# Side-chain chemistry at a minibinder interface with a rhodanese domain

A binder must solve two chemical problems on this rhodanese domain-containing protein from Pseudomonadota. It has to cover exposed hydrophobic groups, and it has to satisfy the charged side chains and backbone groups around them, which are costly to remove from water. The starting design is a 69-residue helical minibinder. Nothing here is measured: all structures and binding effects are computational predictions.

Target sequence: MTLELAERPTLALLEAARAKAAEAGLPYAGGLSPQDAWALVQAGDAVLVDVRTAEERKFVGLVPDSLHVAWATGTSLTRNPRFVRELEAKTGKDAVVLLLCRSGNRSALAAEAAAKAGFTQVFNVLEGFEGELDGAQRRGASNGWRFHGLPWIQD

Starting binder: SEEEEEVEAMLAELMRLMNDPKNRRRLRRLFYRYYEKIEDEEDAEGYAEVMRRTYEAFRSGEGEGEDDD

This is the structural model for those sequences.
Amino acid sequence: MTLELAERPTLALLEAARAKAAEAGLPYAGGLSPQDAWALVQAGDAVLVDVRTAEERKFVGLVPDSLHVAWATGTSLTRNPRFVRELEAKTGKDAVVLLLCRSGNRSALAAEAAAKAGFTQVFNVLEGFEGELDGAQRRGASNGWRFHGLPWIQD
Amino acid sequence: SEEEEEVEAMLAELMRLMNDPKNRRRLRRLFYRYYEKIEDEEDAEGYAEVMRRTYEAFRSGEGEGEDDD
Repeated sequence: MTLELAERPTLALLEAARAKAAEAGLPYAGGLSPQDAWALVQAGDAVLVDVRTAEERKFVGLVPDSLHVAWATGTSLTRNPRFVRELEAKTGKDAVVLLLCRSGNRSALAAEAAAKAGFTQVFNVLEGFEGELDGAQRRGASNGWRFHGLPWIQD
Repeated sequence: SEEEEEVEAMLAELMRLMNDPKNRRRLRRLFYRYYEKIEDEEDAEGYAEVMRRTYEAFRSGEGEGEDDD
């Protein structure tokens, strides 16, 4: 363990995620649980970017102070052709960027697109804001940002 | 296209309505009636239908008065 890691334990989370991503052959820096993503944001070590639609943020809720760059817009779900440009404008390509969507699927696609465009530290928030569907077709009953009691607001 | 413009106008109207605190509880209740049934977050047709049904239900007065408890 380097001296830097011993002084900033949240950086170890990024290194662990990178190691798992390398082993899995992921085309972006890695995946992080919602709890680990929040720890990084609280420490000032990462920027959280919500890639859901503006409507989802308004109707369902959002993480306070998260940035917003929609991966797809409107009800047509047309992929935002300006996604990479908008993300770079808000974060820069070298920042540690954590992408959040409903359940982790859109944000994985968004992370891959960003990495291909030269982002070097883009991570996917696993489980997403609302969580994955469980065996009873319920969302948010087994995982997700809100399930873990992490901060979020409506309005 | 003209259809896309109509959808965008409807979404803009929904967002304006949601900015008024008087509408939020009722709009969200109508919204969740349909939204929780979407299984695939990439389901464009399902998402569009949720927003359309929410808007139509709100405009028709559905659920009006239920928030007076």

The binder's first helix runs along target Thr75, Glu55, Lys58 and Phe59. Its second covers Phe59 and Val60 and reaches Arg102 and Glu130, the following loop approaches Arg102 and Arg106, and the third helix lies near Thr53 and Leu77. Each variant is compared with the parent sequence, the best design up to that point.

## 1. M18K

Model output for M18K indicates greatly impaired binding. In the first helix, binder Met18 rests against target Lys58 and Phe59. Lysine keeps these contacts and hydrogen-bonds to the Lys58 backbone, but binder Arg28 loses its bonds to the backbone of that segment. The new cation may compete with Arg28 while sitting poorly beside Lys58.

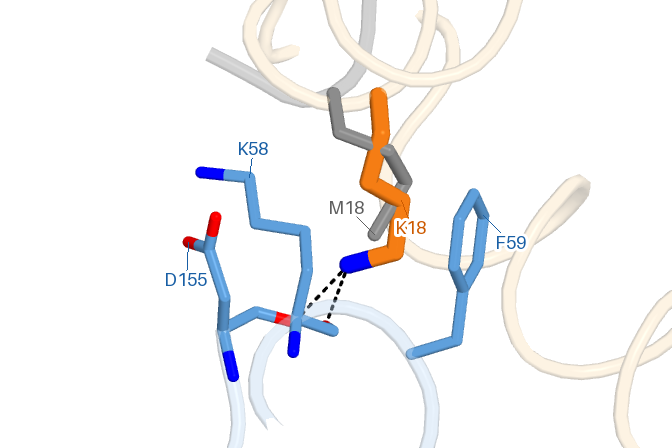
M18K beside target Lys58, Phe59 and Asp155, with the old side chain gray, the new one orange and target residues blue. Only one of the repeated predictions is pictured each time, with dashes for its possible hydrogen bonds; only those that persist from model to model count as bonds in the text.

## 2. M18V

Against the parent sequence, M18V is predicted to be weaker. Valine still touches target Lys58 and Phe59, although binder Arg28 loses its bond to the Phe59 backbone and Met51 leaves the ring. A short, branched residue probably fills this space less well than methionine. The two replacements suggest a need for both length and neutrality.

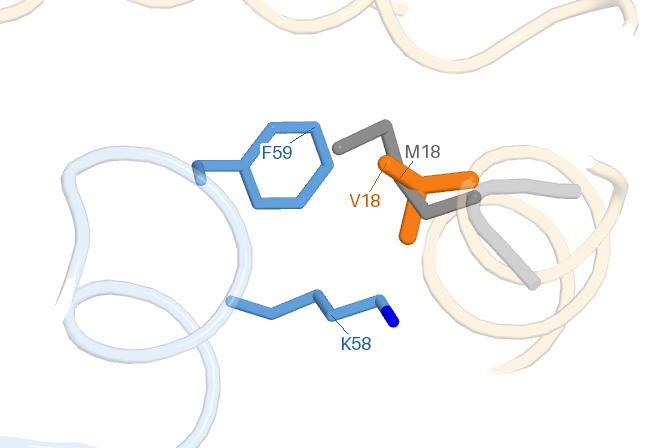
M18V with target Lys58 and Phe59.

## 3. R28Y+E39T

Predicted binding after R28Y+E39T deteriorates sharply. In the second helix, binder Arg28 bonds to the backbone of target Lys58 and Phe59 and pairs with Asp155, whereas tyrosine only lies against Phe59 and Gln154. In the loop, Thr39 keeps the contact with target Leu133 but exchanges a bond to Gln137 for a backbone bond to Arg139. Lost hydrogen bonding at position 28 is a plausible cause, though the changes cannot be separated.

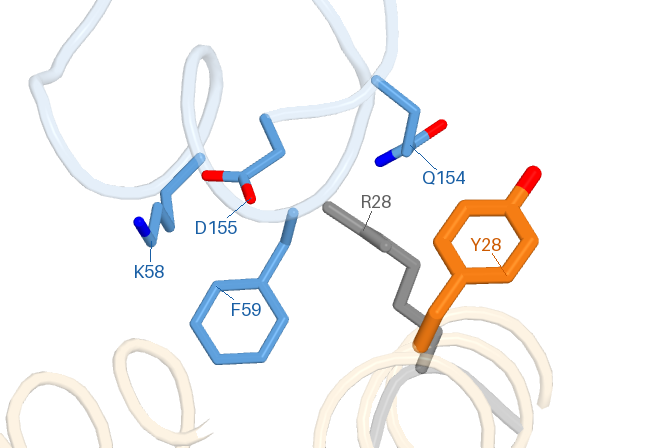
R28Y with target Lys58, Phe59, Gln154 and Asp155.

## 4. L27F+E41D

The model reports impaired binding for L27F+E41D. Binder Leu27, in the second helix, only grazes target Phe59, and phenylalanine makes fuller contact. Binder Glu41 bonds to the backbone of the target loop from Arg102 to Arg106 and pairs with Arg106; the shorter aspartate instead engages Arg102, Ser103 and Arg139. Binder Met15 and Met18 also leave target Lys58. Either crowding by the ring or the acid's shorter reach could be responsible.

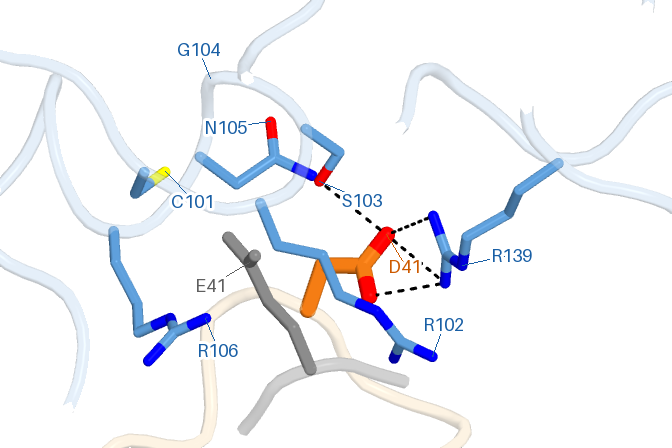
E41D with target Cys101 through Arg106 and Arg139.

## 5. E42L

E42L and the parent sequence are predicted to be about equivalent. Binder Glu42, in the loop, has little contact with target Arg106 and Leu109, while leucine settles against Arg106. Small gains near target Ser76 and Leu77 may be offset by losses at Gln137 and Phe59. The change is not retained.

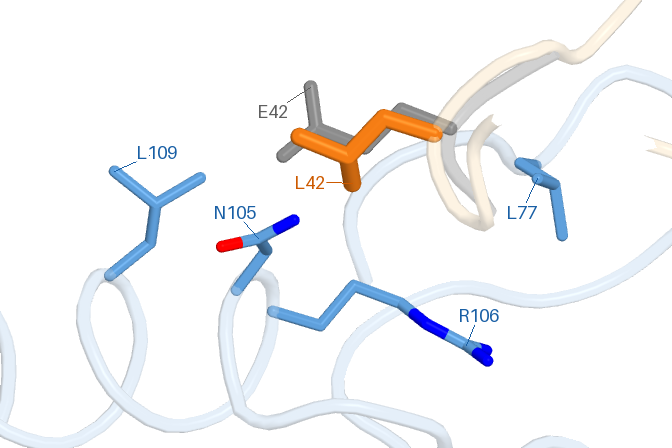
E42L with target Leu77, Asn105, Arg106 and Leu109.

## 6. F31L

Modelled binding after F31L falls steeply. From the second helix, binder Phe31 spans target Phe59 and Val60. Leucine reaches only Phe59, and binder Met51 loses contact with target Glu55 and Phe59. Hydrophobicity alone appears insufficient: the broad ring probably covers the patch and supports neighbouring side chains.

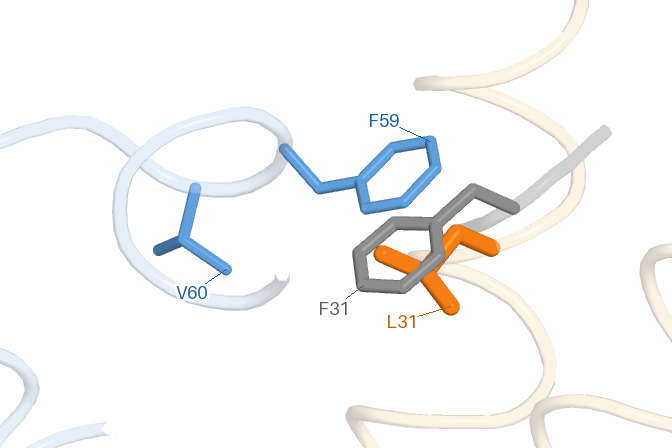
F31L with target Phe59 and Val60.

## 7. R24Y+T54R

For R24Y+T54R, the model predicts impaired binding. Binder Arg24, in the second helix, lies close to the like charge of target Lys58, and tyrosine replaces this with packing against Lys58 and Phe59. In the third helix, binder Thr54 scarcely reaches Phe59, while arginine pairs with target Glu55. Both look favorable locally, but the binder shifts and its Met15 leaves Glu55 and Lys58. That displacement may outweigh the gains.

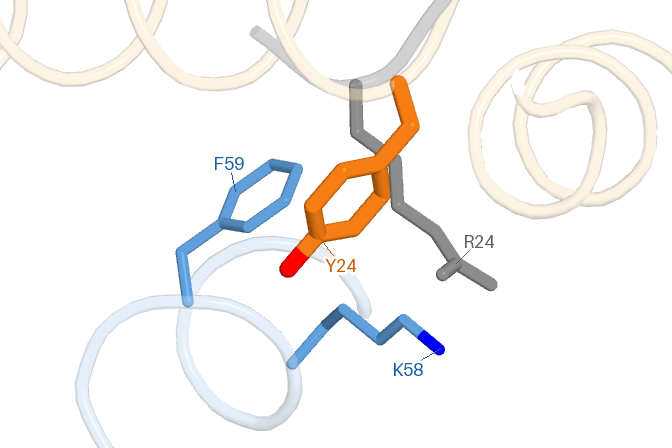
R24Y with target Lys58 and Phe59, the old binder being superimposed on the new pose.

## 8. R28Q

Relative to the parent sequence, R28Q is predicted to be stronger. Glutamine gives up the salt bridge to target Asp155 and the bond to the Phe59 backbone, but keeps the Lys58 backbone bond and rests against Phe59 and Gln154. Binder Tyr32 now touches target Val60 and bonds to Glu130, while Tyr35 loses its bonds to Arg102 and Glu130. A neutral amide plausibly suits this position because it donates a hydrogen bond, which Tyr28 does not do here, without bringing positive charge near Lys58. This variant becomes the parent sequence.

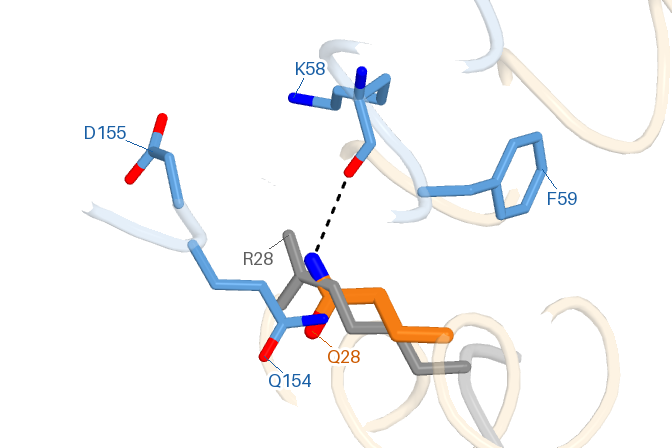
R28Q with target Lys58, Phe59, Gln154 and Asp155.

## 9. I38E

After I38E, computed binding deteriorates markedly. Binder Ile38, in the loop, bonds through its backbone to target Arg102 and Arg139. Glutamate preserves this without adding a salt bridge, and binder Tyr32 loses target Glu130. The local contacts do not explain so large an effect; isoleucine may help hold the loop in shape.

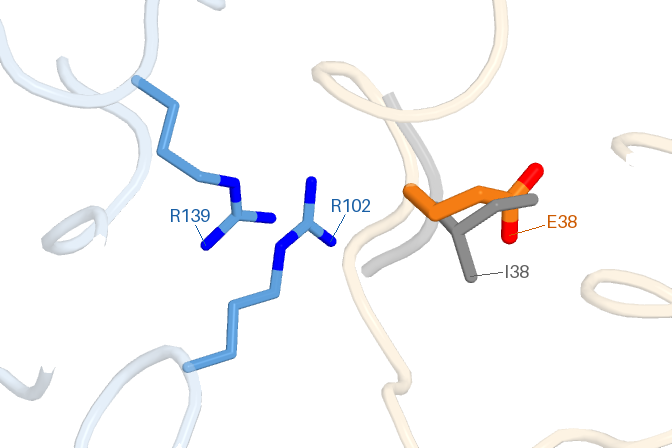
I38E with target Arg102 and Arg139.

## 10. R25K

Model output for R25K shows essentially unaltered binding. Binder Arg25, in the second helix, bonds to the backbone of target Gln154, whereas lysine makes no lasting contact. The bond therefore seems dispensable, and the parent sequence stands.

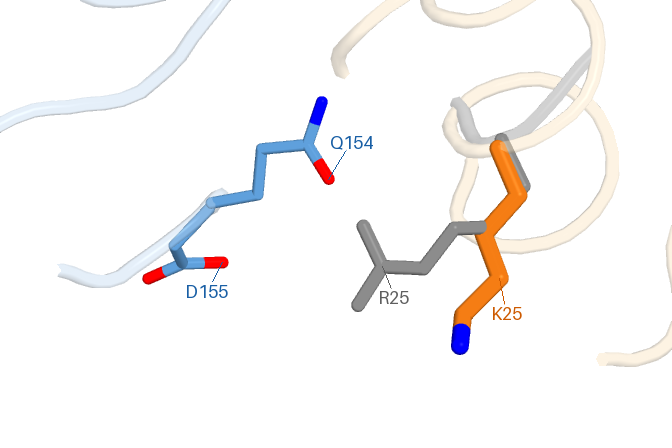
R25K with target Gln154 and Asp155.

## 11. R25Y

R25Y is expected to be weaker than the parent sequence. Tyrosine also loses the bond to target Gln154, but that loss is tolerated with lysine. The difference may lie elsewhere: binder Gln28 switches its backbone partner from target Lys58 to Phe59, and Tyr32 loses its bond to Glu130. A flexible cation perhaps disturbs this helix less than a ring.

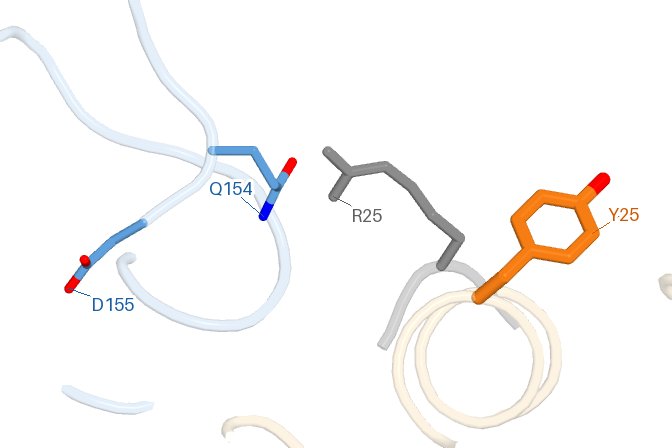
R25Y with target Gln154 and Asp155.

## 12. E41Q

Predicted binding after E41Q remains comparable. In the current parent sequence, binder Glu41 pairs with target Arg102 and Arg106 and bonds to Ser103. Glutamine holds none of these, but binder Asp40 engages Ser103 and Arg139. The neighbouring acid may compensate, making the charge at position 41 replaceable. Glu41 is kept.

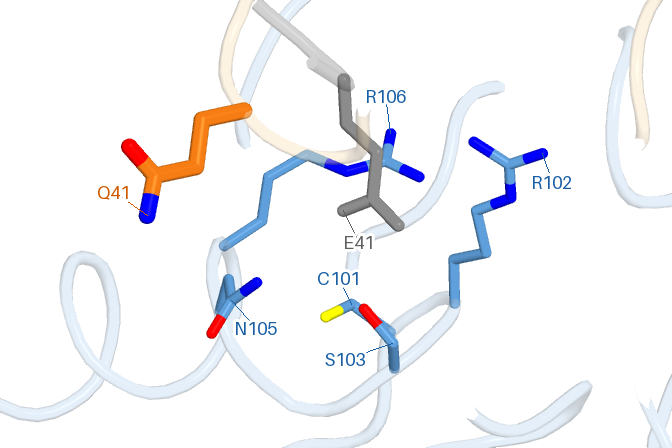
E41Q with target Cys101, Arg102, Ser103, Asn105 and Arg106.

## 13. E36Y+E39L

The model gives severely impaired binding for E36Y+E39L. Binder Glu36, late in the second helix, touches target Arg138 and Arg139 and hydrogen-bonds with Arg102 and Arg139; tyrosine loses this engagement. Leu39 retains the contact with target Leu133 and adds a backbone bond to Arg139, while binder Gln28 loses its Lys58 bond. Removing two acids beside an arginine-rich surface is probably unfavorable, although neither change is tested alone.

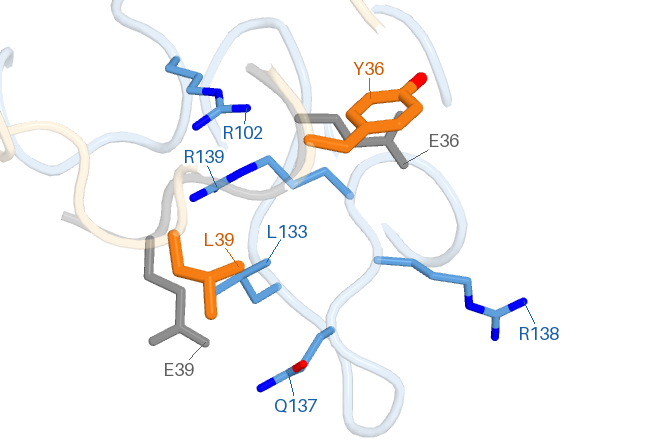
E36Y+E39L with target Arg102, Leu133, Gln137, Arg138 and Arg139.

## 14. L27Y

Compared with the parent sequence, L27Y is predicted to be much weaker. Tyrosine makes fuller contact with target Phe59 than leucine does, but binder Phe31 leaves Val60, Leu11 leaves Glu55 and Tyr32 no longer packs against Glu130. Phe31 also loses Val60 in the variant containing L27F, suggesting that a ring at position 27 displaces more useful packing.

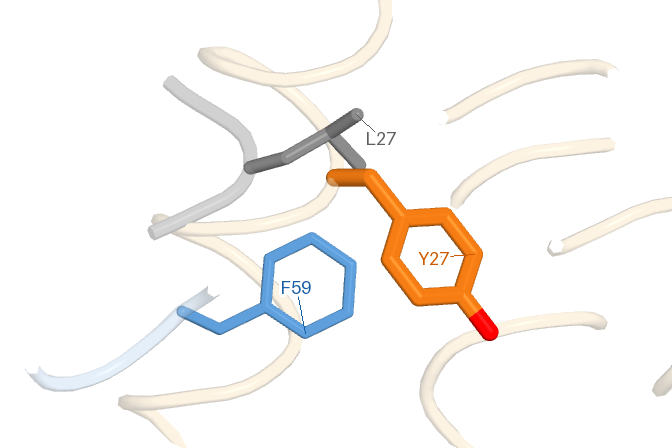
L27Y with target Phe59.

## 15. K37R

Modelled binding after K37R stays about the same. At the end of the second helix, either side chain merely brushes target Arg102, Leu133 and Gln137. A conservative exchange at so peripheral a position probably has little to act on, and it is not carried forward.

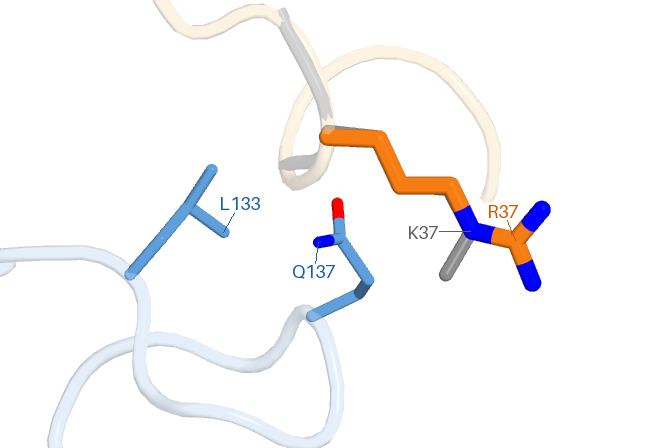
K37R with target Leu133 and Gln137.

## 16. E42L+M51I

Model output for E42L+M51I indicates improved binding. Binder Glu42 hardly touches target Leu77, whereas leucine packs against it. In the third helix, Met51 contacts target Glu55, while isoleucine contacts Thr75. Binder Tyr47 gains packing on target Thr53, and Asp40 gains a backbone bond to Arg102, although Glu41 packs less closely. Better nonpolar coverage around Thr75 and Leu77 is a plausible explanation. E42L alone is neutral in the earlier background and M51I is never isolated, so credit belongs to the pair, which enters the parent sequence.

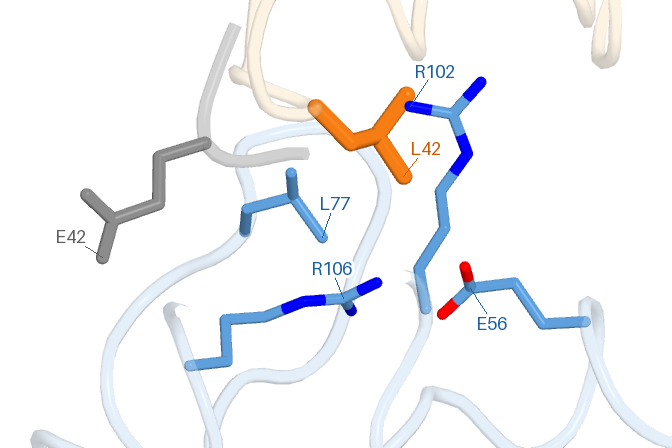
E42L with target Glu56, Leu77, Arg102 and Arg106, the old binder being superimposed on the new pose.

## 17. Y47P

Y47P is predicted to be weaker than the parent sequence. Binder Tyr47, in the third helix, hydrogen-bonds to target Thr53 and lies across Thr53, Thr75 and Leu77. Proline keeps only Leu77, and binder Leu42 loses its contact there. The missing ring and hydroxyl probably both matter, and proline may also distort the helix.

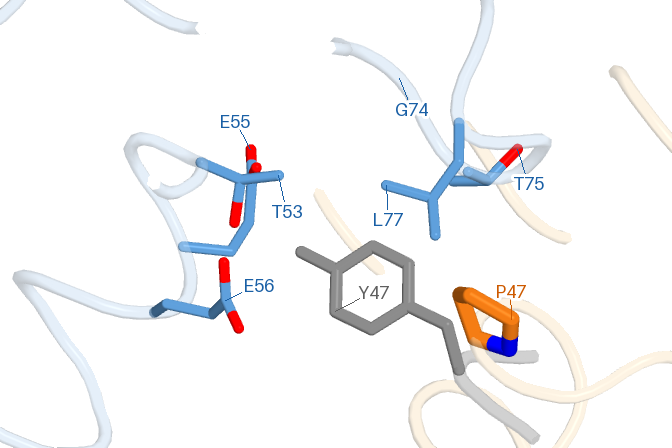
Y47P with target Thr53, Glu55, Glu56, Gly74, Thr75 and Leu77.

## What the target asks of a binder

The best design carries R28Q+E42L+M51I. It is predicted to bind better than the starting design, and its interface is modelled with confidence.

Final binder: SEEEEEVEAMLAELMRLMNDPKNRRRLQRLFYRYYEKIEDELDAEGYAEVIRRTYEAFRSGEGEGEDDD

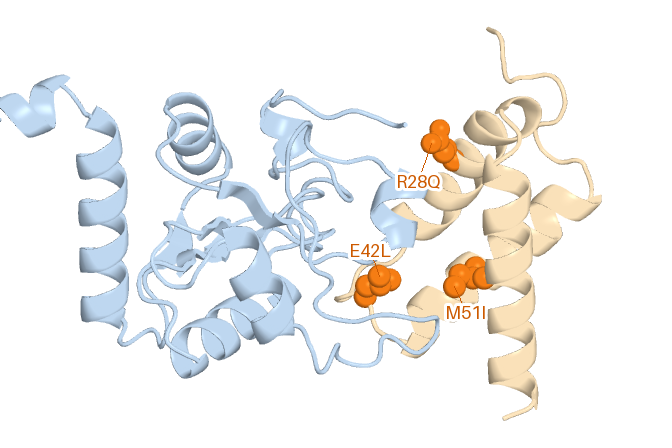
The final complex, with the target pale blue, the binder pale orange and side chains that differ from the start shown as orange spheres.

The predictions favor hydrophobic cover over target Lys58, Phe59 and Val60, supplied by a long neutral side chain at binder position 18 and an aromatic ring at 31, with Met15 alongside. At position 28 they favor a neutral hydrogen-bond donor that reaches the Lys58 backbone. Around target Thr53, Thr75 and Leu77, they favor tyrosine at 47 and the aliphatic pair Leu42 and Ile51.

On the polar side, binder Tyr32 bonds to target Glu130 and Arg146, and Tyr35 to Glu56, though neither is varied. The binder's loop holds Arg102 through its backbone, and the predictions favor keeping Ile38 and some acidic character nearby. Positions 25, 37 and 41 tolerate certain conservative changes.

The predictions disfavor lysine or valine at 18, rings at 25 or 27, leucine at 31, glutamate at 38 and proline at 47. Throughout, a new contact or salt bridge is a poor guide to predicted binding if it disturbs the packing around target Phe59 and Val60.